# Mutating a nanobody against a Microbacterium polyketide cyclase family protein

The surface covered by the nanobody had two parts: a helical patch rich in tryptophan and leucine, and a neighbouring loop and short strand with exposed backbone. Arginines bordered both. The target was a Microbacterium protein of the polyketide cyclase / dehydrase and lipid transport family.

Target sequence: MDHRYGFVSRWTVGAPRERCWDEVERMLRPGGSGAHWWPGVTVSDGPALLAAGEGLTLIVRSPLGYRLRVRLRLTEVVAGEMLAASSTGDLRGAGSLMIEPGAAAGESVLTIRWDVATTRAWMNATGWLLRPAFERAHTRVMAHGEAGLRRALDGSV

Starting nanobody: EVQLVESGGRLVRTGGSLRLSCAASGRTLSDFLVGWFRQAPGKEREVVAAIFFIGGKTWHADFVKGRFTISRDNAKNTVYLQMNSLKPEDTAVYYCAALDVNGDDDATFQYWGQGTQVTVSS

Numbering is sequential along each chain and follows no antibody scheme. All structures and binding outcomes were computed, and none was measured.

At the start, the binder's CDR2 loop lay against hydrophobic target residues, including L64, W122, L129 and L130. CDR3 hydrogen-bonded to the target's strand at G65 and R67 and to the stretch from R120 to W122. Each mutant was compared with the parent sequence, the best design up to that point.

## N102F

Binder N102, in CDR3, hydrogen-bonded to the backbone of target G65 and R67 and rested against Y66. The N102F mutant was expected to bind more weakly than the parent sequence. It could not be placed reliably, but a phenyl ring cannot make the amide's hydrogen bonds, which probably mattered.

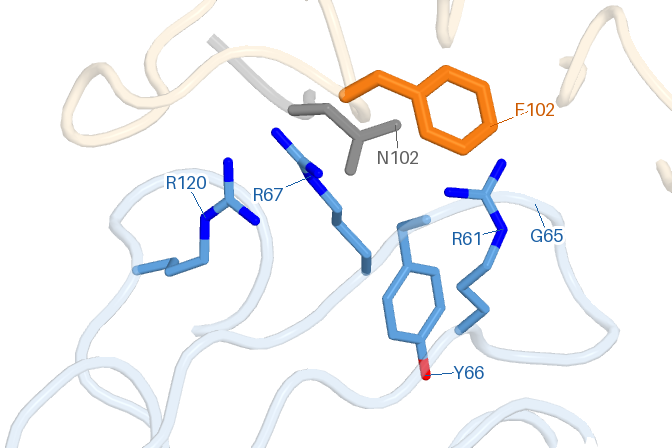
N102F near target G65, Y66 and R67, with the old side chain gray, the new one orange and target residues blue. These views use one predicted model apiece and draw its polar contacts as dashes; the discussion ignores those that don't recur across predictions.

## D106L

Binder D106, also in CDR3, formed a salt bridge with target R120 and hydrogen-bonded to the backbone of A121 and W122. Predicted binding was diminished by leucine. No dependable structure emerged; leucine may have given up those polar contacts without compensation.

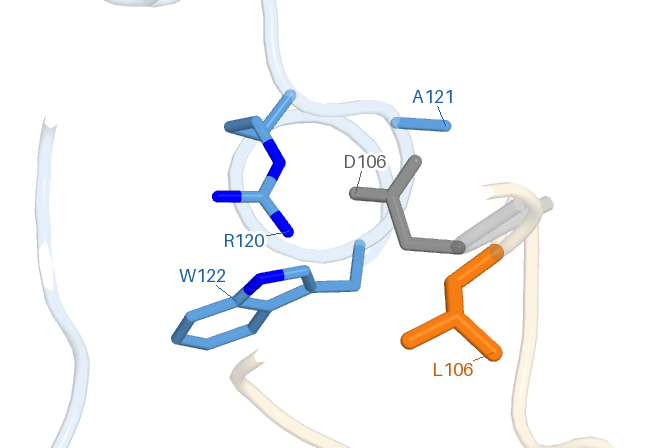
D106L beside target R120, A121 and W122.

## N102D

This mutation replaced the binder amide that bonded to target G65 and R67 with a carboxylate of similar size. Taken on its own, N102D was predicted to disfavor binding. Its pose was uncertain, but aspartate's side chain cannot donate a hydrogen bond to a backbone carbonyl, a plausible cost.

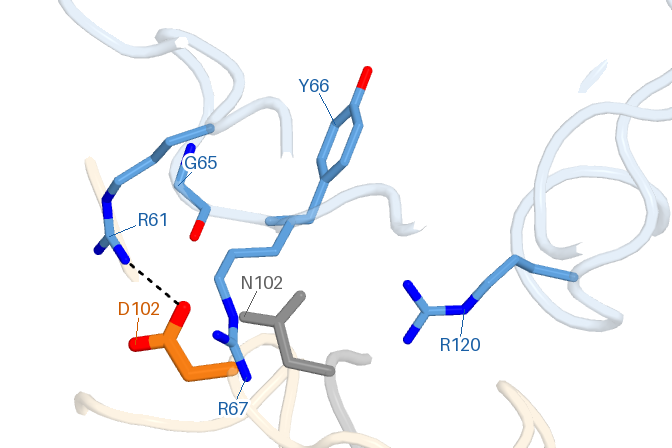
N102D beside target G65, Y66 and R67.

## V101W

Binder V101, in CDR3, lay against target W122 and hydrogen-bonded to it through its own backbone. Predicted affinity for V101W went down. The model left its placement unresolved, though the indole may have been too bulky here.

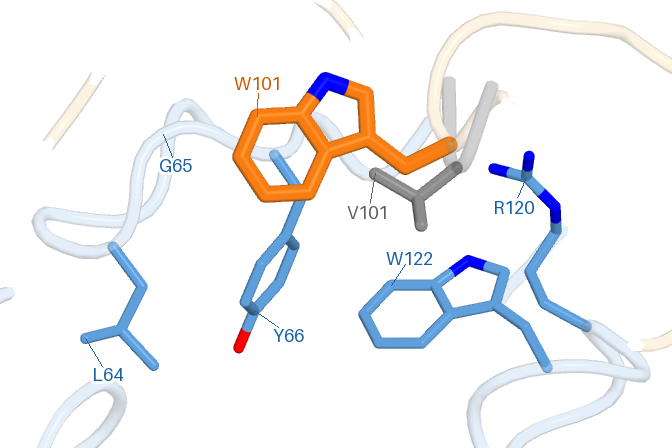
V101W among target Y66, R120 and W122.

## D106I

Isoleucine replaced the binder aspartate that engaged target R120, A121 and W122. The computed strength of binding grew, and D106I was carried forward.

I106 only grazed target A121 and W122. Elsewhere, binder D105 gained contact with target R120 and binder W59 with target L129, while binder K57 approached the like-charged target R136. Since leucine had fared worse, hydrophobicity alone was an unlikely explanation. Isoleucine branches closer to the backbone and may have favored a loop shape that positioned its neighbours better.

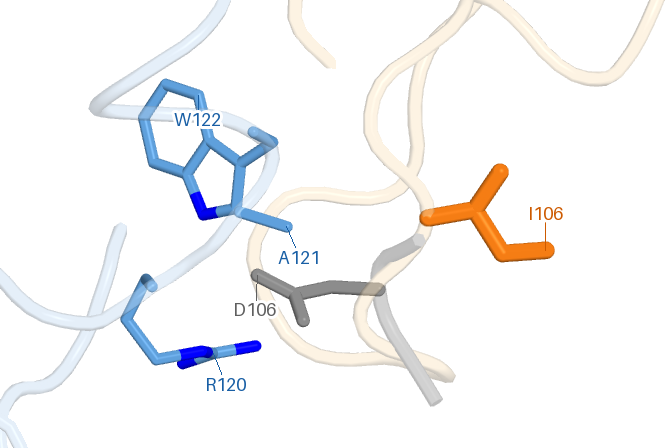
D106I beside target R120, A121 and W122.

## F52Y

Binder F52, in CDR2, now sat among target L64, W122 and L130. The calculation placed F52Y far below the parent sequence. No reliable pose was found, but burying a hydroxyl among nonpolar groups without a partner would be costly.

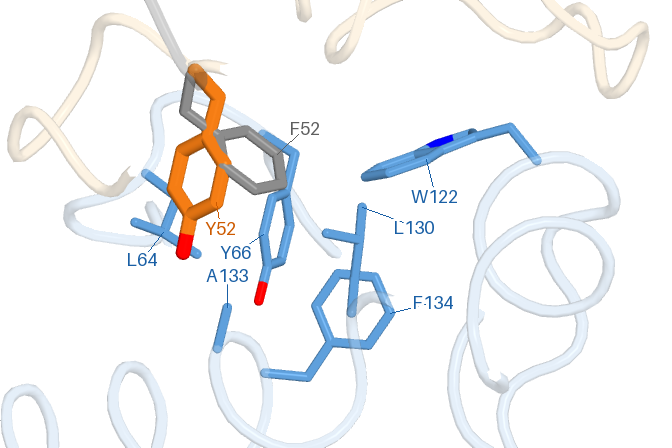
F52Y laid onto the earlier design's pose, near target L64, W122 and L130.

## F52I

Isoleucine replaced the same binder ring between target L64, W122 and L130. Binding was expected to be far weaker than that of the parent sequence. The geometry remained unclear; a shorter, branched side chain probably could not fill the space occupied by a flat ring.

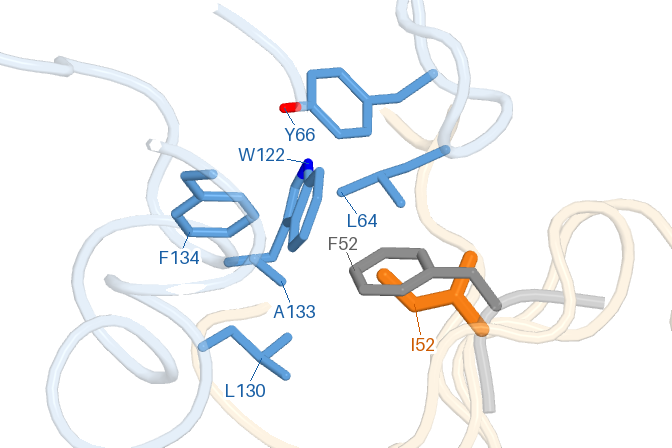
F52I among target L64, W122 and L130.

## L33Y

Binder L33, in CDR1, touched target L130. Modelled binding was greatly diminished by tyrosine. Without a trustworthy structure, crowding by the larger, more polar side chain was only a possible explanation.

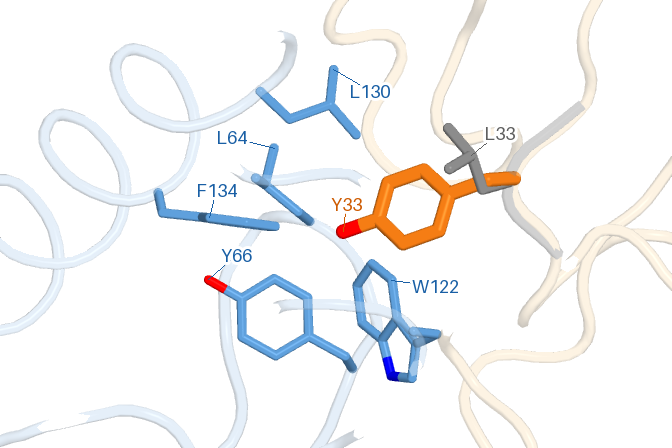
L33Y laid onto the earlier design's pose, near target W122, L130 and F134.

## V101E

Binder V101 now contacted target Y66 as well as W122. On its own, V101E was predicted to disfavor binding strongly. Its contacts could not be assigned, but a charge probably suited these aromatic surroundings poorly. Together with V101W, this suggested a preference for a compact nonpolar residue.

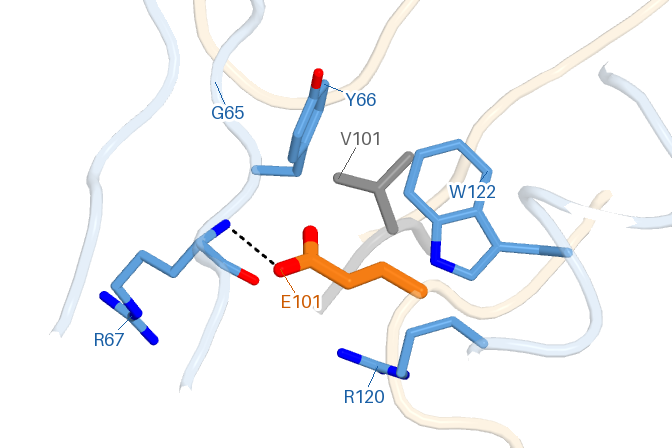
V101E near target Y66, R120 and W122.

## G55A

Binder G55, in CDR2, only brushed target P63. Predicted affinity for G55A went up, and the mutation joined D106I in the parent sequence. A55 packed against target L64. Its methyl group probably added hydrophobic contact and may also have restrained the loop.

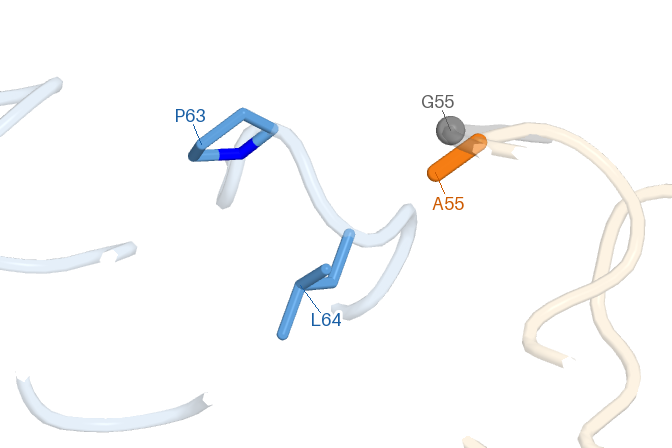
G55A beside target P63 and L64.

## N102D in the G55A+D106I parent

Binder N102 still bonded to the backbone of target G65 and R67, and lay against Y66 and R67. With aspartate, the computed strength of binding shrank sharply. The mutant had no well-defined pose, and the missing hydrogen-bond donor was again a likely cause.

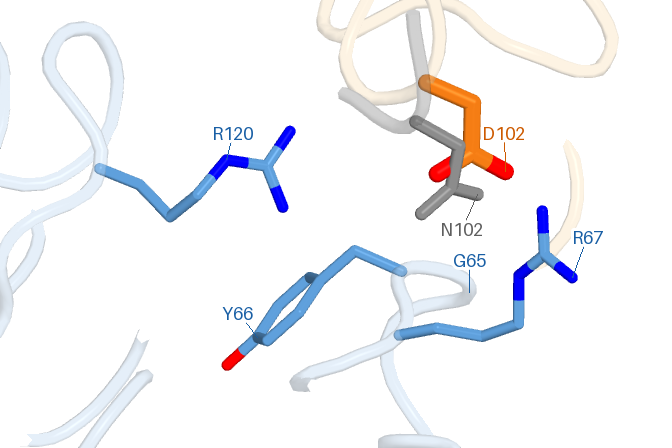
N102D near target G65, Y66, R67 and R120.

## K57Y

Binder K57, in CDR2, leaned on target L64. The prediction placed K57Y above the parent sequence, so it was kept. Y57 contacted both target L64 and A133, and binder L33 regained contact with target L130. The ring probably covered this nonpolar surface better, and removing a positive charge near target R136 may have helped.

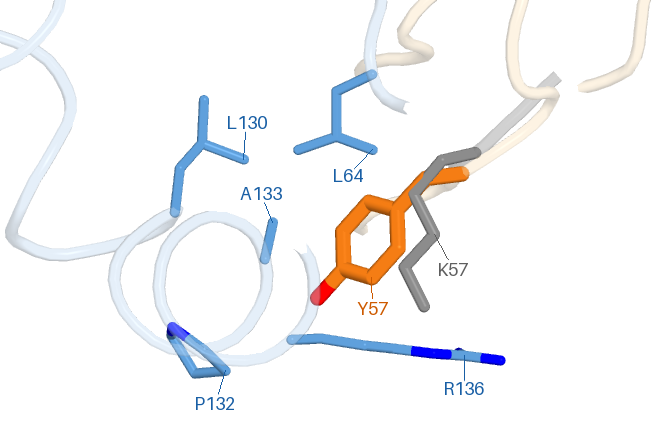
K57Y among target L64, A133 and R136.

## F52G

Glycine removed the binder side chain lodged among target L64, W122 and L130. This mutant was expected to bind far more weakly than the parent sequence. It could not be positioned with confidence, but losing the ring presumably left a cavity.

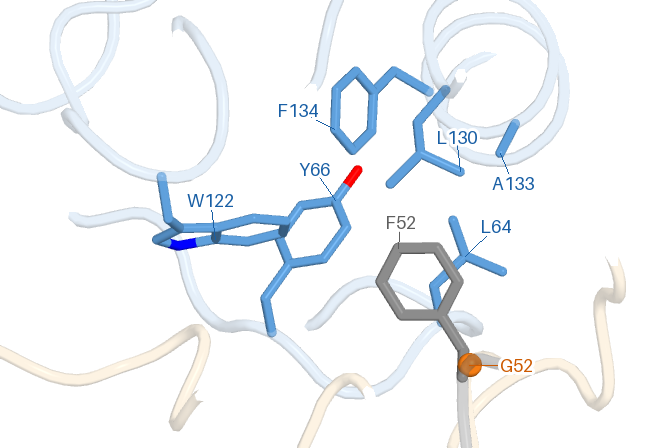
F52G laid onto the earlier design's pose, near target L64, W122 and L130.

## I54F

Binder I54, in CDR2, made only glancing contact with target L64 and G65. Predicted binding was essentially unaffected by phenylalanine, and I54 was retained. F54 fitted more closely against both residues, and binder F52 gained contact with target Y66. The contacts did not explain why this brought no benefit.

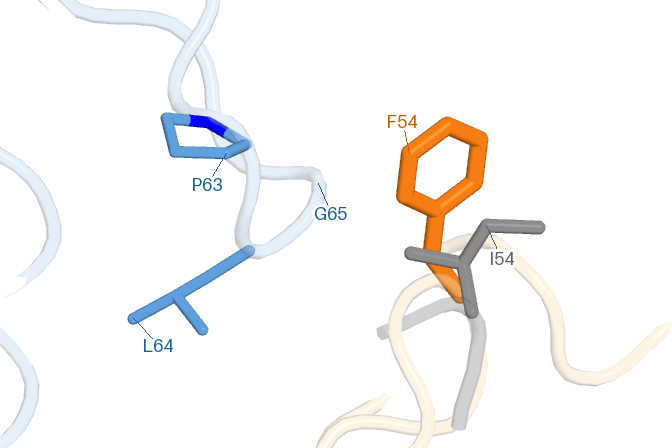
I54F beside target P63, L64 and G65.

## N102D in the G55A+K57Y+D106I parent

Binder N102 had kept its contacts with target G65, Y66 and R67. In this background, N102D was predicted to disfavor binding. D102 still touched target Y66 and bonded to the R67 backbone, and it added a salt bridge with R67, but the G65 bond was lost. The new charge pair apparently did not make up for that loss.

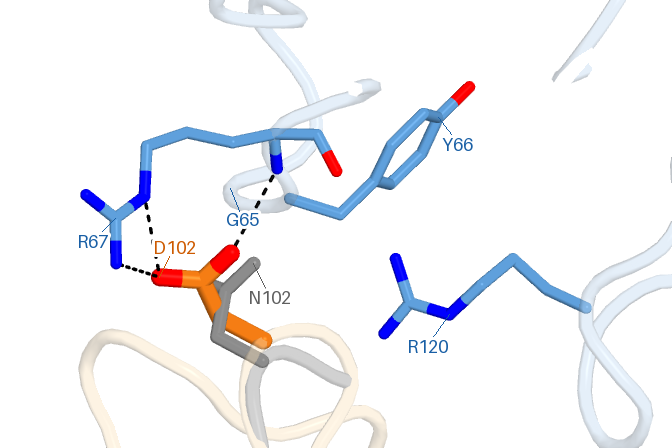
N102D alongside target G65, Y66 and R67.

## N102R

Arginine replaced the binder asparagine that bonded to target G65 and R67. The modelled strength of binding shrank greatly. R102 lost the strand contacts and merely skimmed target R120. Binder D105 also lost its packing and salt bridge with R120 and its hydrogen bond to the target A121 backbone. A long, positive side chain near another arginine probably displaced this part of CDR3.

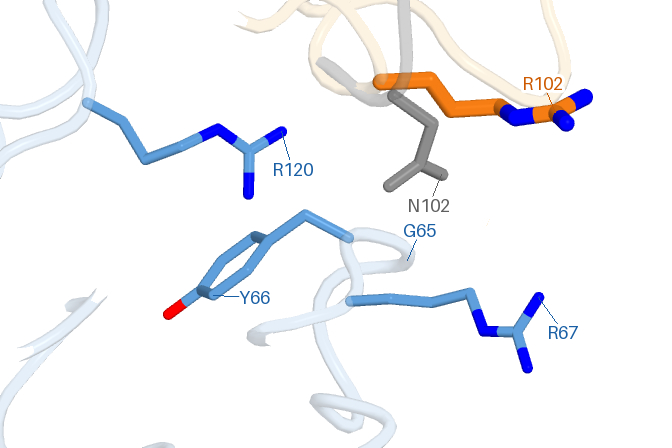
N102R near target G65, Y66, R67 and R120.

## G55A+K57Y+D106I

The best design carried G55A+K57Y+D106I. It was predicted to bind far better than the starting nanobody, and its interface was modelled with confidence.

Final nanobody: EVQLVESGGRLVRTGGSLRLSCAASGRTLSDFLVGWFRQAPGKEREVVAAIFFIAGYTWHADFVKGRFTISRDNAKNTVYLQMNSLKPEDTAVYYCAALDVNGDDIATFQYWGQGTQVTVSS

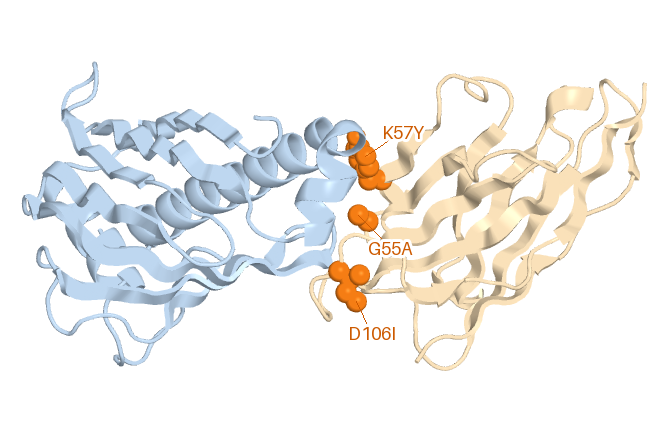
The final complex, with the target pale blue, the binder pale orange and the side chains of G55A+K57Y+D106I as orange spheres.

## What the predictions favored

On the hydrophobic patch, the predictions favored phenylalanine at binder position 52, among target L64, W122 and L130, and leucine over tyrosine at position 33. Binder A55 and Y57 extended the coverage of target L64 and A133. Binder W59 and framework V47 covered target W128 to L130, although neither was varied.

In CDR3, they favored a compact nonpolar valine at 101 against target Y66 and W122, and a neutral asparagine at 102 to pair with the strand backbone. Isoleucine was preferred to aspartate or leucine at 106, with binder D105 supplying the salt bridge to target R120 and the backbone bonds to A121 and W122.

The predictions argued against hydroxylating or removing the ring at binder position 52, adding bulk or negative charge at 101, and trading the amide at 102 for a ring or a charge, even one that formed a salt bridge.